# Mutating a minibinder against a bacterial HPt domain-containing protein

The target is a bacterial HPt domain-containing protein.

Target sequence: MSDSKKTYTRKPSPPSTNLPLFDPKSLLEIGDQNFVHQMTDQLVQAMEIRLPLLEAAISNQDQSSIQQISHWMKGVLGTCCLYRAAYIAAEINNVASNKNYIPKQSKLYNQLITTWSQTRDIIKDYQKTLGS

Starting binder sequence: SAQALGNQMVRIFHELMAAGAPPRLVRLILRVIGLFIDAMPPDEARELARQRRELKREFKRRIS

Here is the predicted structure of the unmutated complex.
Amino acid sequence: MSDSKKTYTRKPSPPSTNLPLFDPKSLLEIGDQNFVHQMTDQLVQAMEIRLPLLEAAISNQDQSSIQQISHWMKGVLGTCCLYRAAYIAAEINNVASNKNYIPKQSKLYNQLITTWSQTRDIIKDYQKTLGS
Amino acid sequence: SAQALGNQMVRIFHELMAAGAPPRLVRLILRVIGLFIDAMPPDEARELARQRRELKREFKRRIS
């Protein structure tokens, strides 16, 4: 739990700041509030497992793992209506496919972590409204 | 639990199919199932993956 949480975030101003952190409209078209609550619980658990794995892959310059993990994140975050985090995961995936952008990966990861922290808080607040 | 969520997603698929929902929504639940499979323990994922392939075949037959 320990030592990997020392990440200091930098705040560049990405063009994606207009994307919503969480807009559950599409999920509510297919399921009820209980489904959305359970799905977002599983998403949070999966992200908390995979974010350290992505950090390690970036530190090791393991481009195959970066590409695989970021591709998964792009898909799941977009499908679960977490559009801002999905955008950043897609940028990480794009730079993993093009080795000319390797130096940007740590910066993008820091942006993802910052955005994910905000997103997780929004999800938890939303879940409280579902539990009434 | 992961198993309960998997069962719920399969039920959602069938409810959408029975309701004649737009194909966009049926594709959405199939995508959700696929992404959830990647997050599951392998043994549990194997059965849900089998179910998802069957649901995809059912959907393709409907829209053919």

All structures and effects on binding described here are computed predictions that only experiments could confirm.

## Step 1. D38A

The mutation D38A, in the binder's second helix, leaves the modelled interaction about as strong as before. Asp38 only grazes the target's Arg50 and Trp72, and alanine does the same. Although aspartate can pair with arginine, no salt bridge is present here, so removing the charge may cost little. The starting design remains the template, the best design so far and the one on which the next mutation is made.

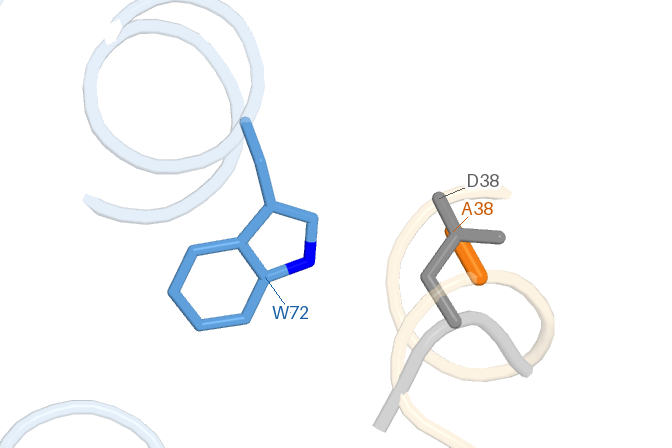
D38A beside the target's Trp72, with the old side chain in gray, the new one in orange and the target in blue. The close-ups each come from a single predicted structure, whose polar contacts are dashed; only those that persist from model to model count as bonds in the text.

## Step 2. Q8E

In the first helix, Q8E is expected to make little difference. Gln8 rests against the target's Phe35. Glutamate has much the same shape but loses this contact and puts a negative charge near the target's Asp32. Meanwhile, the binder's Met9 comes to lie against Phe35, which may offset the loss and the repulsion. The template is unchanged.

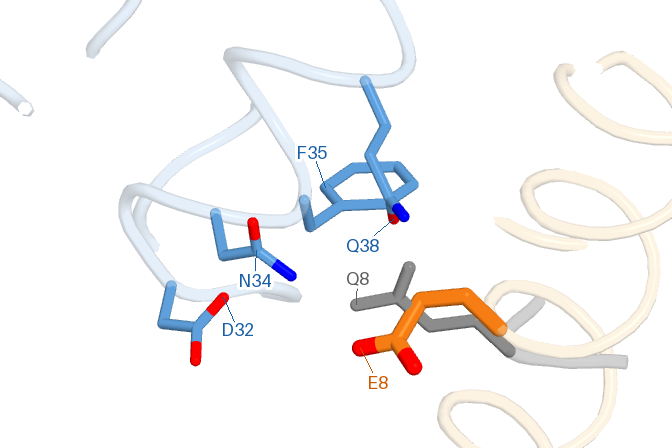
Q8E with Asp32, Asn34, Phe35 and Gln38 of the target.

## Step 3. I12V

The modelled interaction gets weaker with I12V. Ile12, in the first helix, sits against the target's hydrophobic Ile30 and Phe35. Valine is shorter by only a carbon, yet the variant cannot be placed reliably on the target. The extra reach of isoleucine may matter, though there are no dependable new contacts to show it. Ile12 stays.

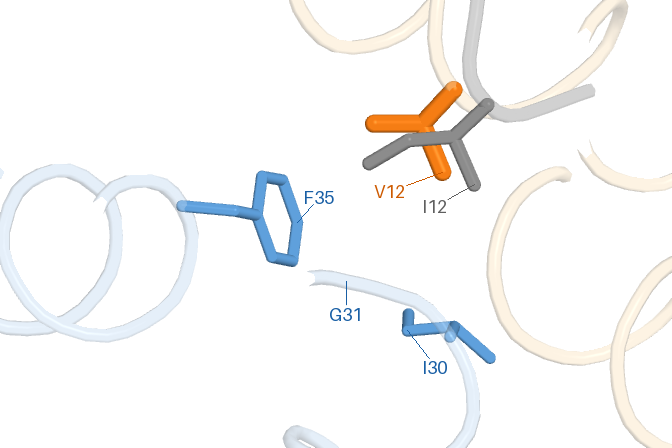
I12V near the target's Ile30, Gly31 and Phe35.

## Step 4. L5V

L5V has no clear effect on predicted binding. Leu5, early in the first helix, touches the target's Phe35, Gln38, Met39 and Gln42, whereas the shorter valine reaches only Gln38. Elsewhere, the binder's Leu35 loses the target's Gly75, and the binder's Met9 picks up Phe35. A neighbour may thus cover some of the surface that valine leaves open. The template keeps leucine.

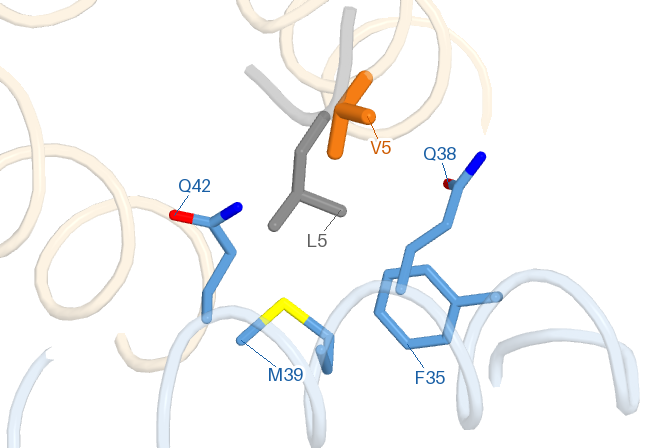
L5V facing Phe35, Gln38, Met39 and Gln42 of the target.

## Step 5. L28A

L28A is expected to hurt binding. From the second helix, Leu28 lies against the target's Ser26 and Ile30. With alanine in its place, no trustworthy bound arrangement emerges. A methyl group probably covers too little of this surface to stand in for leucine, and the mutation is dropped.

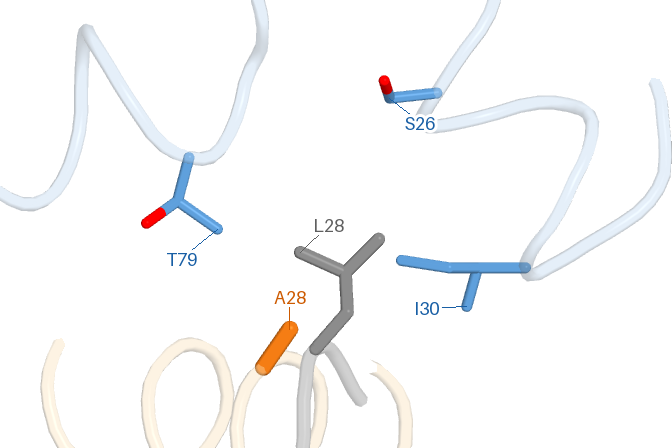
L28A with the target's Ser26, Ile30 and Thr79.

## Step 6. L16F

With L16F, the modelled interaction holds roughly steady. Both leucine and phenylalanine reach the target's Ile30 from this site in the first helix. Other contacts shift: the target's Phe35 exchanges the binder's Leu5 and Gln8 for Met9, Val32 and Phe36, and the binder's Ile12 leaves Ile30. The ring appears to redistribute the packing without improving it, so the template retains Leu16.

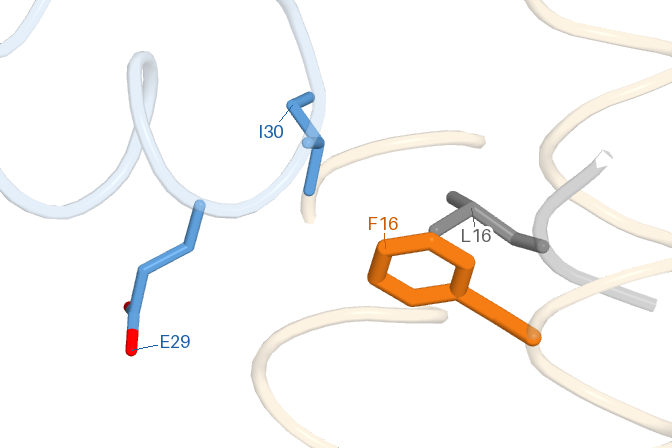
L16F beside Glu29 and Ile30 of the target.

## Step 7. A39I

A39I makes the modelled interaction stronger. Ala39, in the second helix, only brushes the target's Arg50, while isoleucine settles against the target's Ala46 and Trp72. The binder's Met9 also gains contact with the target's Phe35 and Met39. The likely benefit is that a larger hydrophobic side chain buries nonpolar surface that alanine cannot reach. This variant becomes the template.

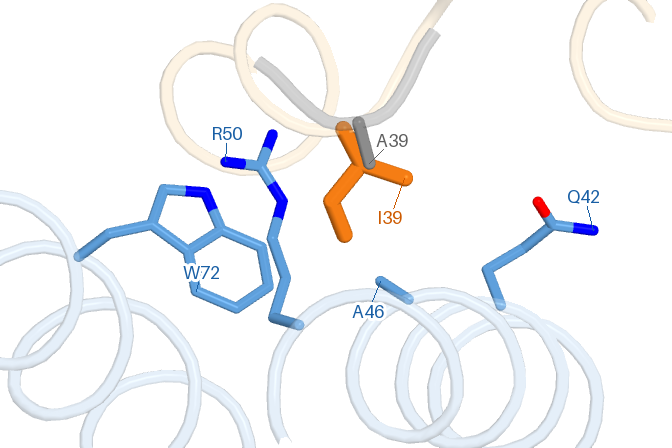
A39I among the target's Gln42, Ala46, Arg50 and Trp72.

## Step 8. R24K

Predicted binding weakens with R24K. Arg24, in the second helix, forms a salt bridge with the target's Glu29, but lysine finds no lasting partner on the target. The binder's Met9 also loses the target's Met39. Positive charge alone seems insufficient: arginine reaches farther, and its flat guanidinium group is well shaped to hydrogen-bond with a carboxylate. Arg24 is retained.

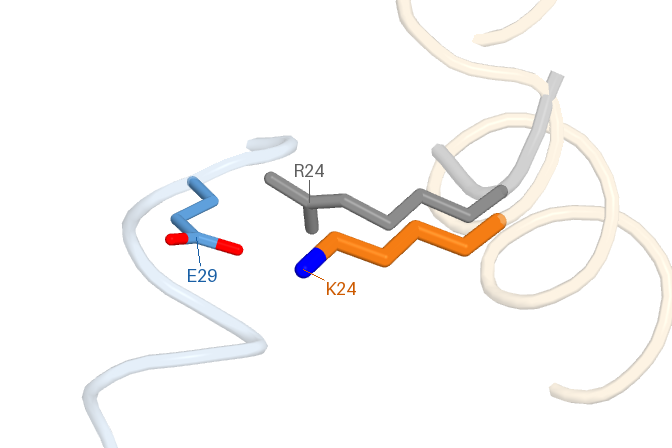
R24K opposite the target's Glu29.

## Step 9. R31W

R31W is expected to hurt binding severely. Arg31, in the second helix, donates a hydrogen bond to the target's Thr79, and the tryptophan variant has no reliable position on the target. A rigid, bulky ring may fit poorly where a flexible polar chain fits well, but the effects of added bulk, lost charge and lost hydrogen bonding cannot be separated. The template keeps Arg31.

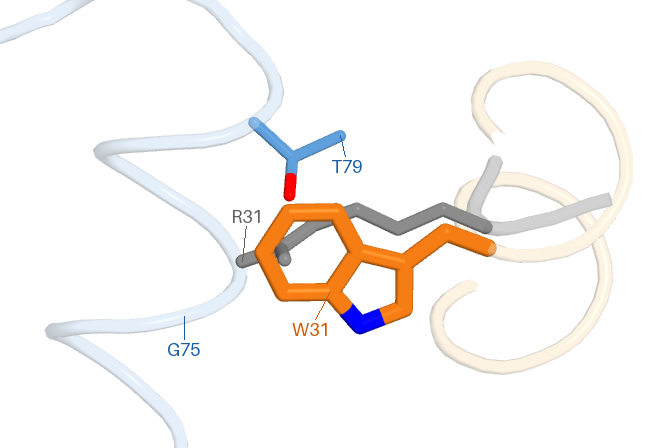
R31W near Gly75 and Thr79 of the target.

## Step 10. L5T

The mutation L5T weakens the modelled interaction. In the current template, Leu5 contacts the target's Phe35, Gln38 and Met39, while threonine scarcely reaches Gln38. The binder's Ile39 gains the target's Gln42, and its Val32 loses the target's Thr79. Threonine resembles the valine tolerated in step 4, with a hydroxyl replacing a methyl. This suggests that polarity is unwelcome here, although the two were tested on different templates. Leu5 stays.

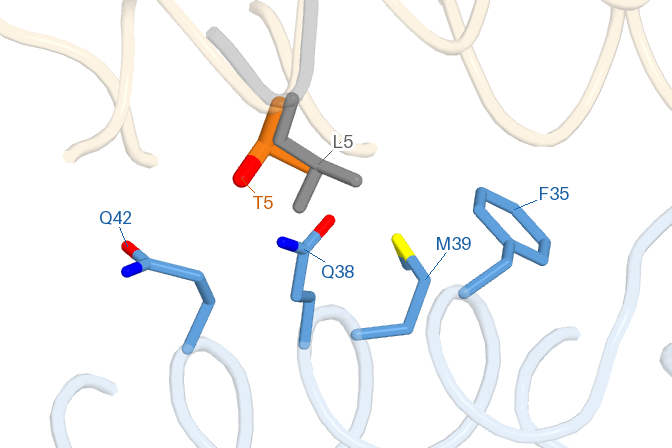
L5T with the target's Phe35, Gln38, Met39 and Gln42.

## Step 11. L5Y

At the same position, L5Y is expected to hurt. Tyrosine keeps leucine's contact with the target's Gln38 and hydrogen-bonds to the backbone of the target's Met39, but gives up the packing against Phe35 and Met39.

The surroundings also rearrange. The binder's Val32, Asp38 and Ile39 gain the target's Phe35, Trp72 and Gln42, respectively, while the binder's Met9 loses Phe35 and Val32 loses the target's Thr79. The new bond and contacts apparently do not repay the loss of leucine's nonpolar fit, and the template is unchanged.

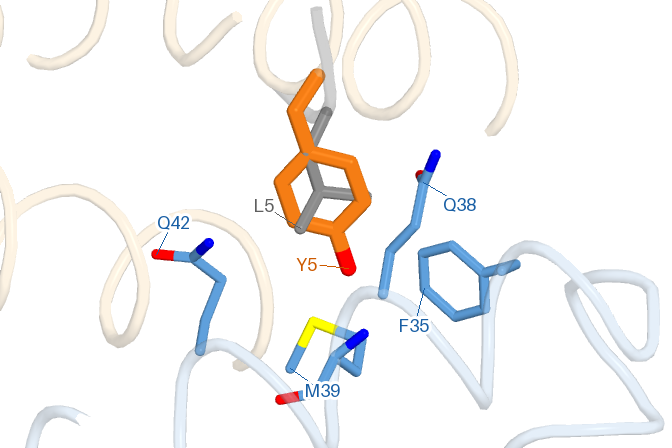
L5Y beside Phe35, Gln38, Met39 and Gln42 of the target.

## Step 12. V32N

V32N gives a weaker modelled interaction. Val32, in the second helix, presses against the target's Met39 and Thr79. Asparagine only skims these and the target's Leu27, Ile30 and Phe35. In such largely hydrophobic surroundings, an amide probably sheds water without finding good hydrogen bonds in return. Valine is kept.

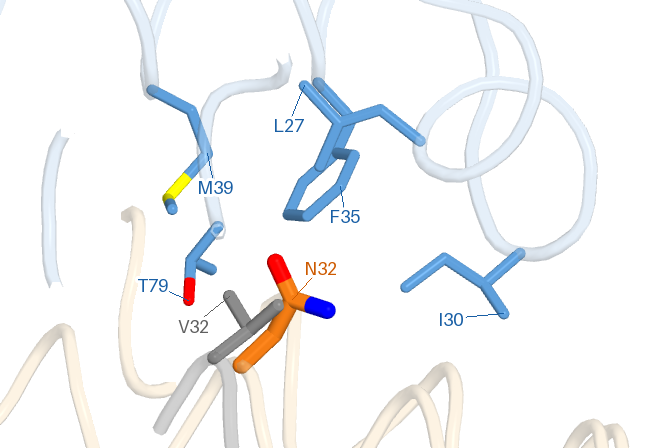
V32N among the target's Leu27, Ile30, Phe35, Met39 and Thr79.

## Step 13. I29V

The modelled interaction gets much stronger with I29V. Both side chains touch the target's Ile30 from the second helix, so the differences lie elsewhere. The binder's Phe36 gains the target's Phe35 and Met39, and the binder's Ile39 gains the target's Gln42. In the binder's first helix, Leu5 and Met9 lose the target's Met39, and Ile12 loses Ile30.

The smaller residue may let the second helix seat more closely at some expense to the first, though the contacts alone do not explain so large a gain. The new template carries both A39I and I29V.

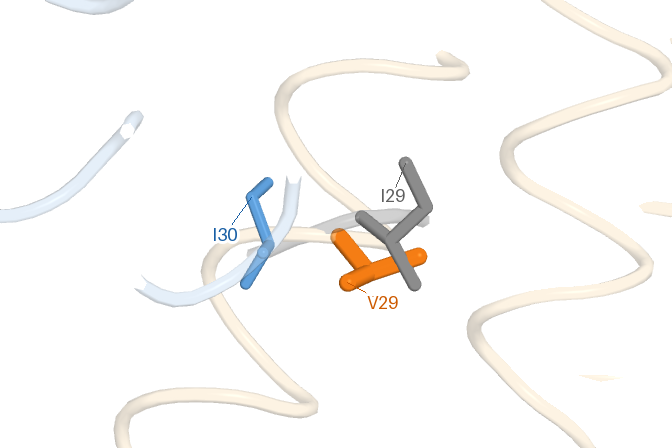
I29V next to the target's Ile30.

## Step 14. L28F

L28F sharply weakens predicted binding. Phenylalanine preserves leucine's contacts with the target's Ser26 and Ile30 and extends to the target's Leu27 and Thr79, while the binder's Ile12 regains Ile30. Touching more residues need not mean fitting better, and the ring may crowd the interface. Together with L28A, this suggests a site suited to a side chain of about leucine's size. Leu28 remains.

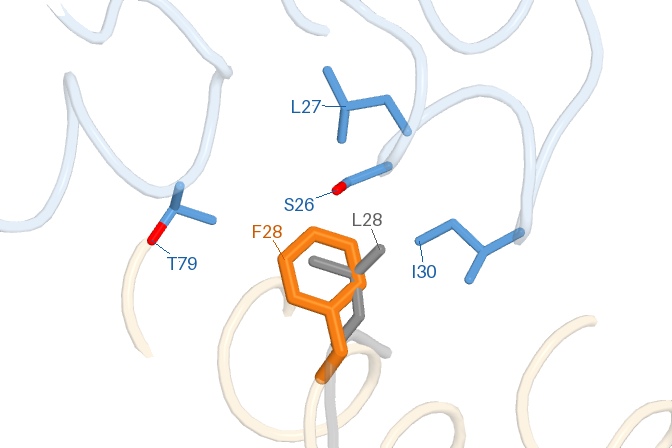
L28F with Ser26, Leu27, Ile30 and Thr79 of the target.

## Step 15. L35P

Binding is expected to suffer with L35P. Leu35 lies against the target's Val76 and Thr79. Proline keeps Val76, loses Thr79 and makes a backbone hydrogen bond to the target's Trp72. The binder's Leu5 gains the target's Met39 and Gln42, and its Gln8 gains the target's Phe35, but the binder's Phe36 and Ile39 lose Phe35 and Gln42, respectively. Proline lacks the amide hydrogen that helical bonding needs, so it may distort the second helix. The mutation is set aside.

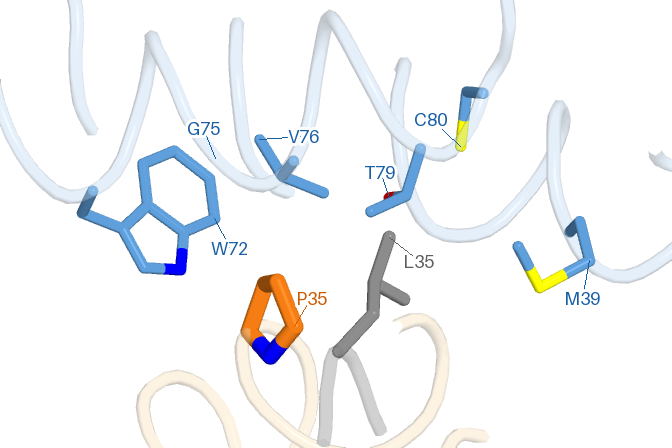
L35P near the target's Met39, Trp72, Val76 and Thr79.

## Step 16. A2Q

With A2Q, the modelled interaction gets weaker. Ala2, at the start of the first helix, has only glancing contact with the target's Gln42. Glutamine both lies against that residue and hydrogen-bonds to it, so the contacts do not account for the result. Possibly, holding a flexible, exposed side chain still costs more than the bond returns. The template keeps Ala2.

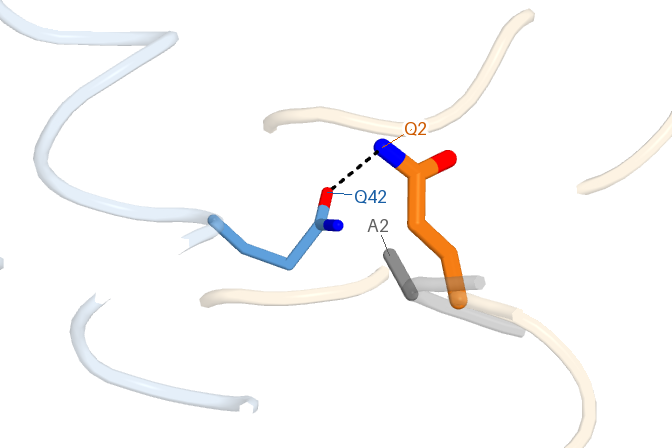
A2Q opposite Gln42 of the target.

## Step 17. V32I

V32I is expected to hurt a great deal. Isoleucine touches the target's Met39, as valine does. However, the binder's Leu5 and Phe36 both lose the target's Phe35, with Phe36 gaining the target's Gln42. The added carbon may act as a wedge that displaces neighbouring side chains. Considered alongside V32N, this points to a need for a residue both small and nonpolar, and Val32 stays.

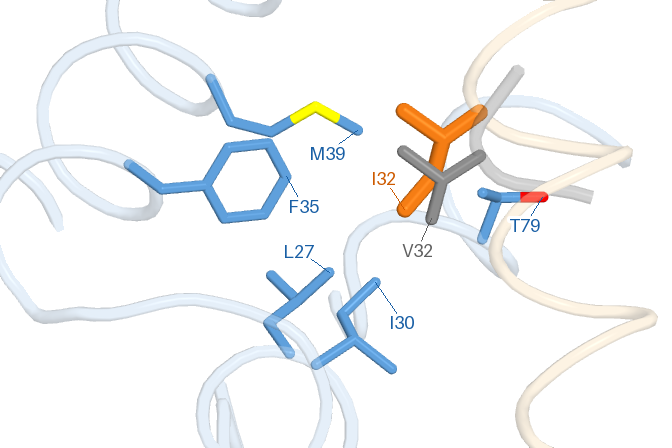
V32I with the target's Leu27, Ile30, Phe35, Met39 and Thr79.

## Step 18. L5E

L5E lowers the predicted strength of binding. Leu5 in this template rests on the target's Phe35 and Gln38. With glutamate, the binder sits differently, and Glu5 contacts the target's Ala46 and forms a salt bridge with its Arg50. A charge may be poorly accommodated beside Phe35, and the salt bridge apparently does not make up for leaving the original arrangement. Leucine is retained.

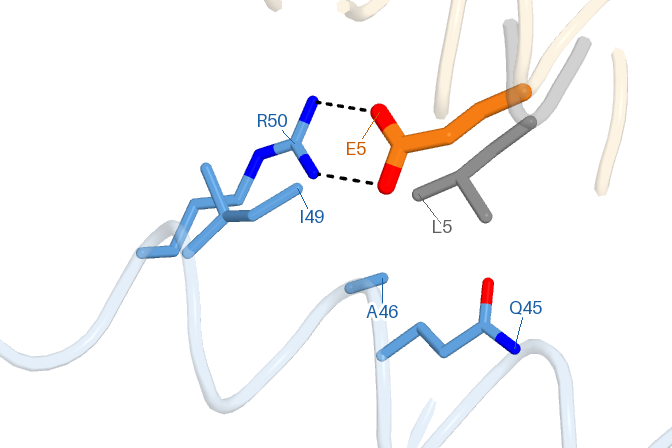
L5E with the target's Gln45, Ala46, Ile49 and Arg50, the old binder being superimposed on the new pose.

## Step 19. D38A

Made on the template carrying A39I and I29V, D38A is expected to help. Asp38 is only in marginal contact with the target's Trp72, whereas Ala38 hydrogen-bonds to it through the backbone. Alanine favors helices, and its small size may let the backbone approach the tryptophan.

The same mutation makes no such bond and no clear difference in step 1. Its benefit therefore seems to depend on one or both of the mutations adopted since. D38A is carried forward.

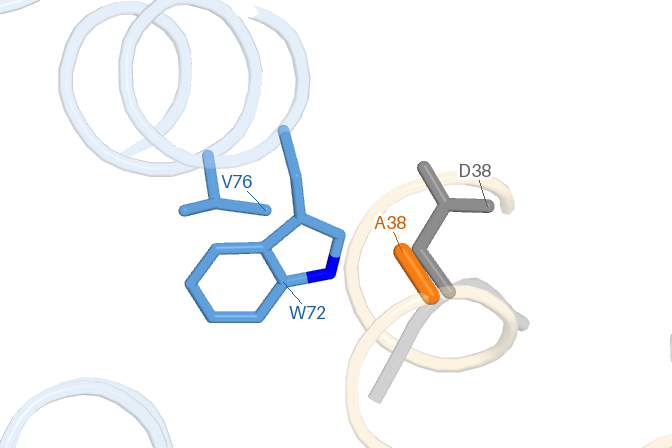
D38A beside Trp72 and Val76 of the target.

## The best design and what the target favors

The best design of the series combines I29V, D38A and A39I. Its modelled interaction is much stronger than that of the starting design, and its interface is predicted with confidence.

Final binder sequence: SAQALGNQMVRIFHELMAAGAPPRLVRLVLRVIGLFIAIMPPDEARELARQRRELKREFKRRIS

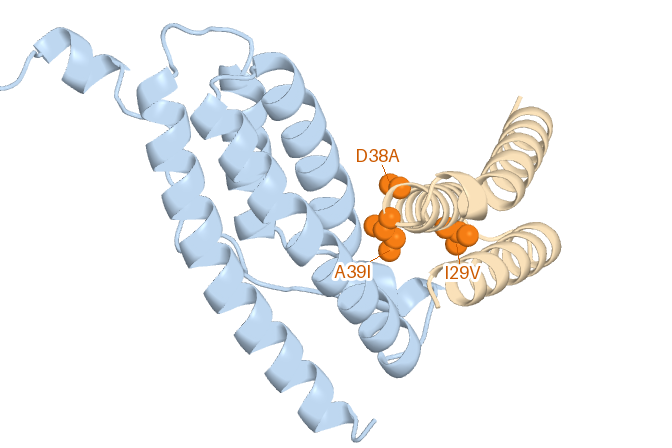
The whole final complex, with the target in pale blue, the binder in pale orange and the side chains that differ from the start as orange spheres.

The predictions favor a closely fitted hydrophobic face, supplied mainly by the binder's second helix. The binder's Leu25, Leu28 and Val29 gather around the target's Ile30. Its Val32 and Phe36 cover the target's Phe35 and Met39, and its Leu35 spans the target's Met39, Val76 and Thr79. Farther along, the binder's Ile39 meets the target's Gln42 and Ala46. From the binder's first helix, Leu5 and Met9 add to the packing around Phe35.

The preferred size differs from one binder position to the next: valine at 29 and 32, leucine at 28, and isoleucine at 12 and 39. Position 5 does best with an aliphatic side chain. Among polar features, the predictions favor arginine at 24 to pair with the target's Glu29, and arginine over tryptophan at 31, although Arg31 is not among the final contacts. With Val29 and Ile39 in place, they also favor alanine at 38, whose backbone bonds to the target's Trp72.

The predictions argue against extra bulk at binder positions 28, 31 and 32, where the losses are largest. They also disfavor shortening 12 or 28, polar groups at 5 or 32, lysine at 24, glutamine at 2 and proline at 35. A new hydrogen bond or salt bridge is not in itself a sign of stronger predicted binding, especially when it comes at the expense of the hydrophobic fit.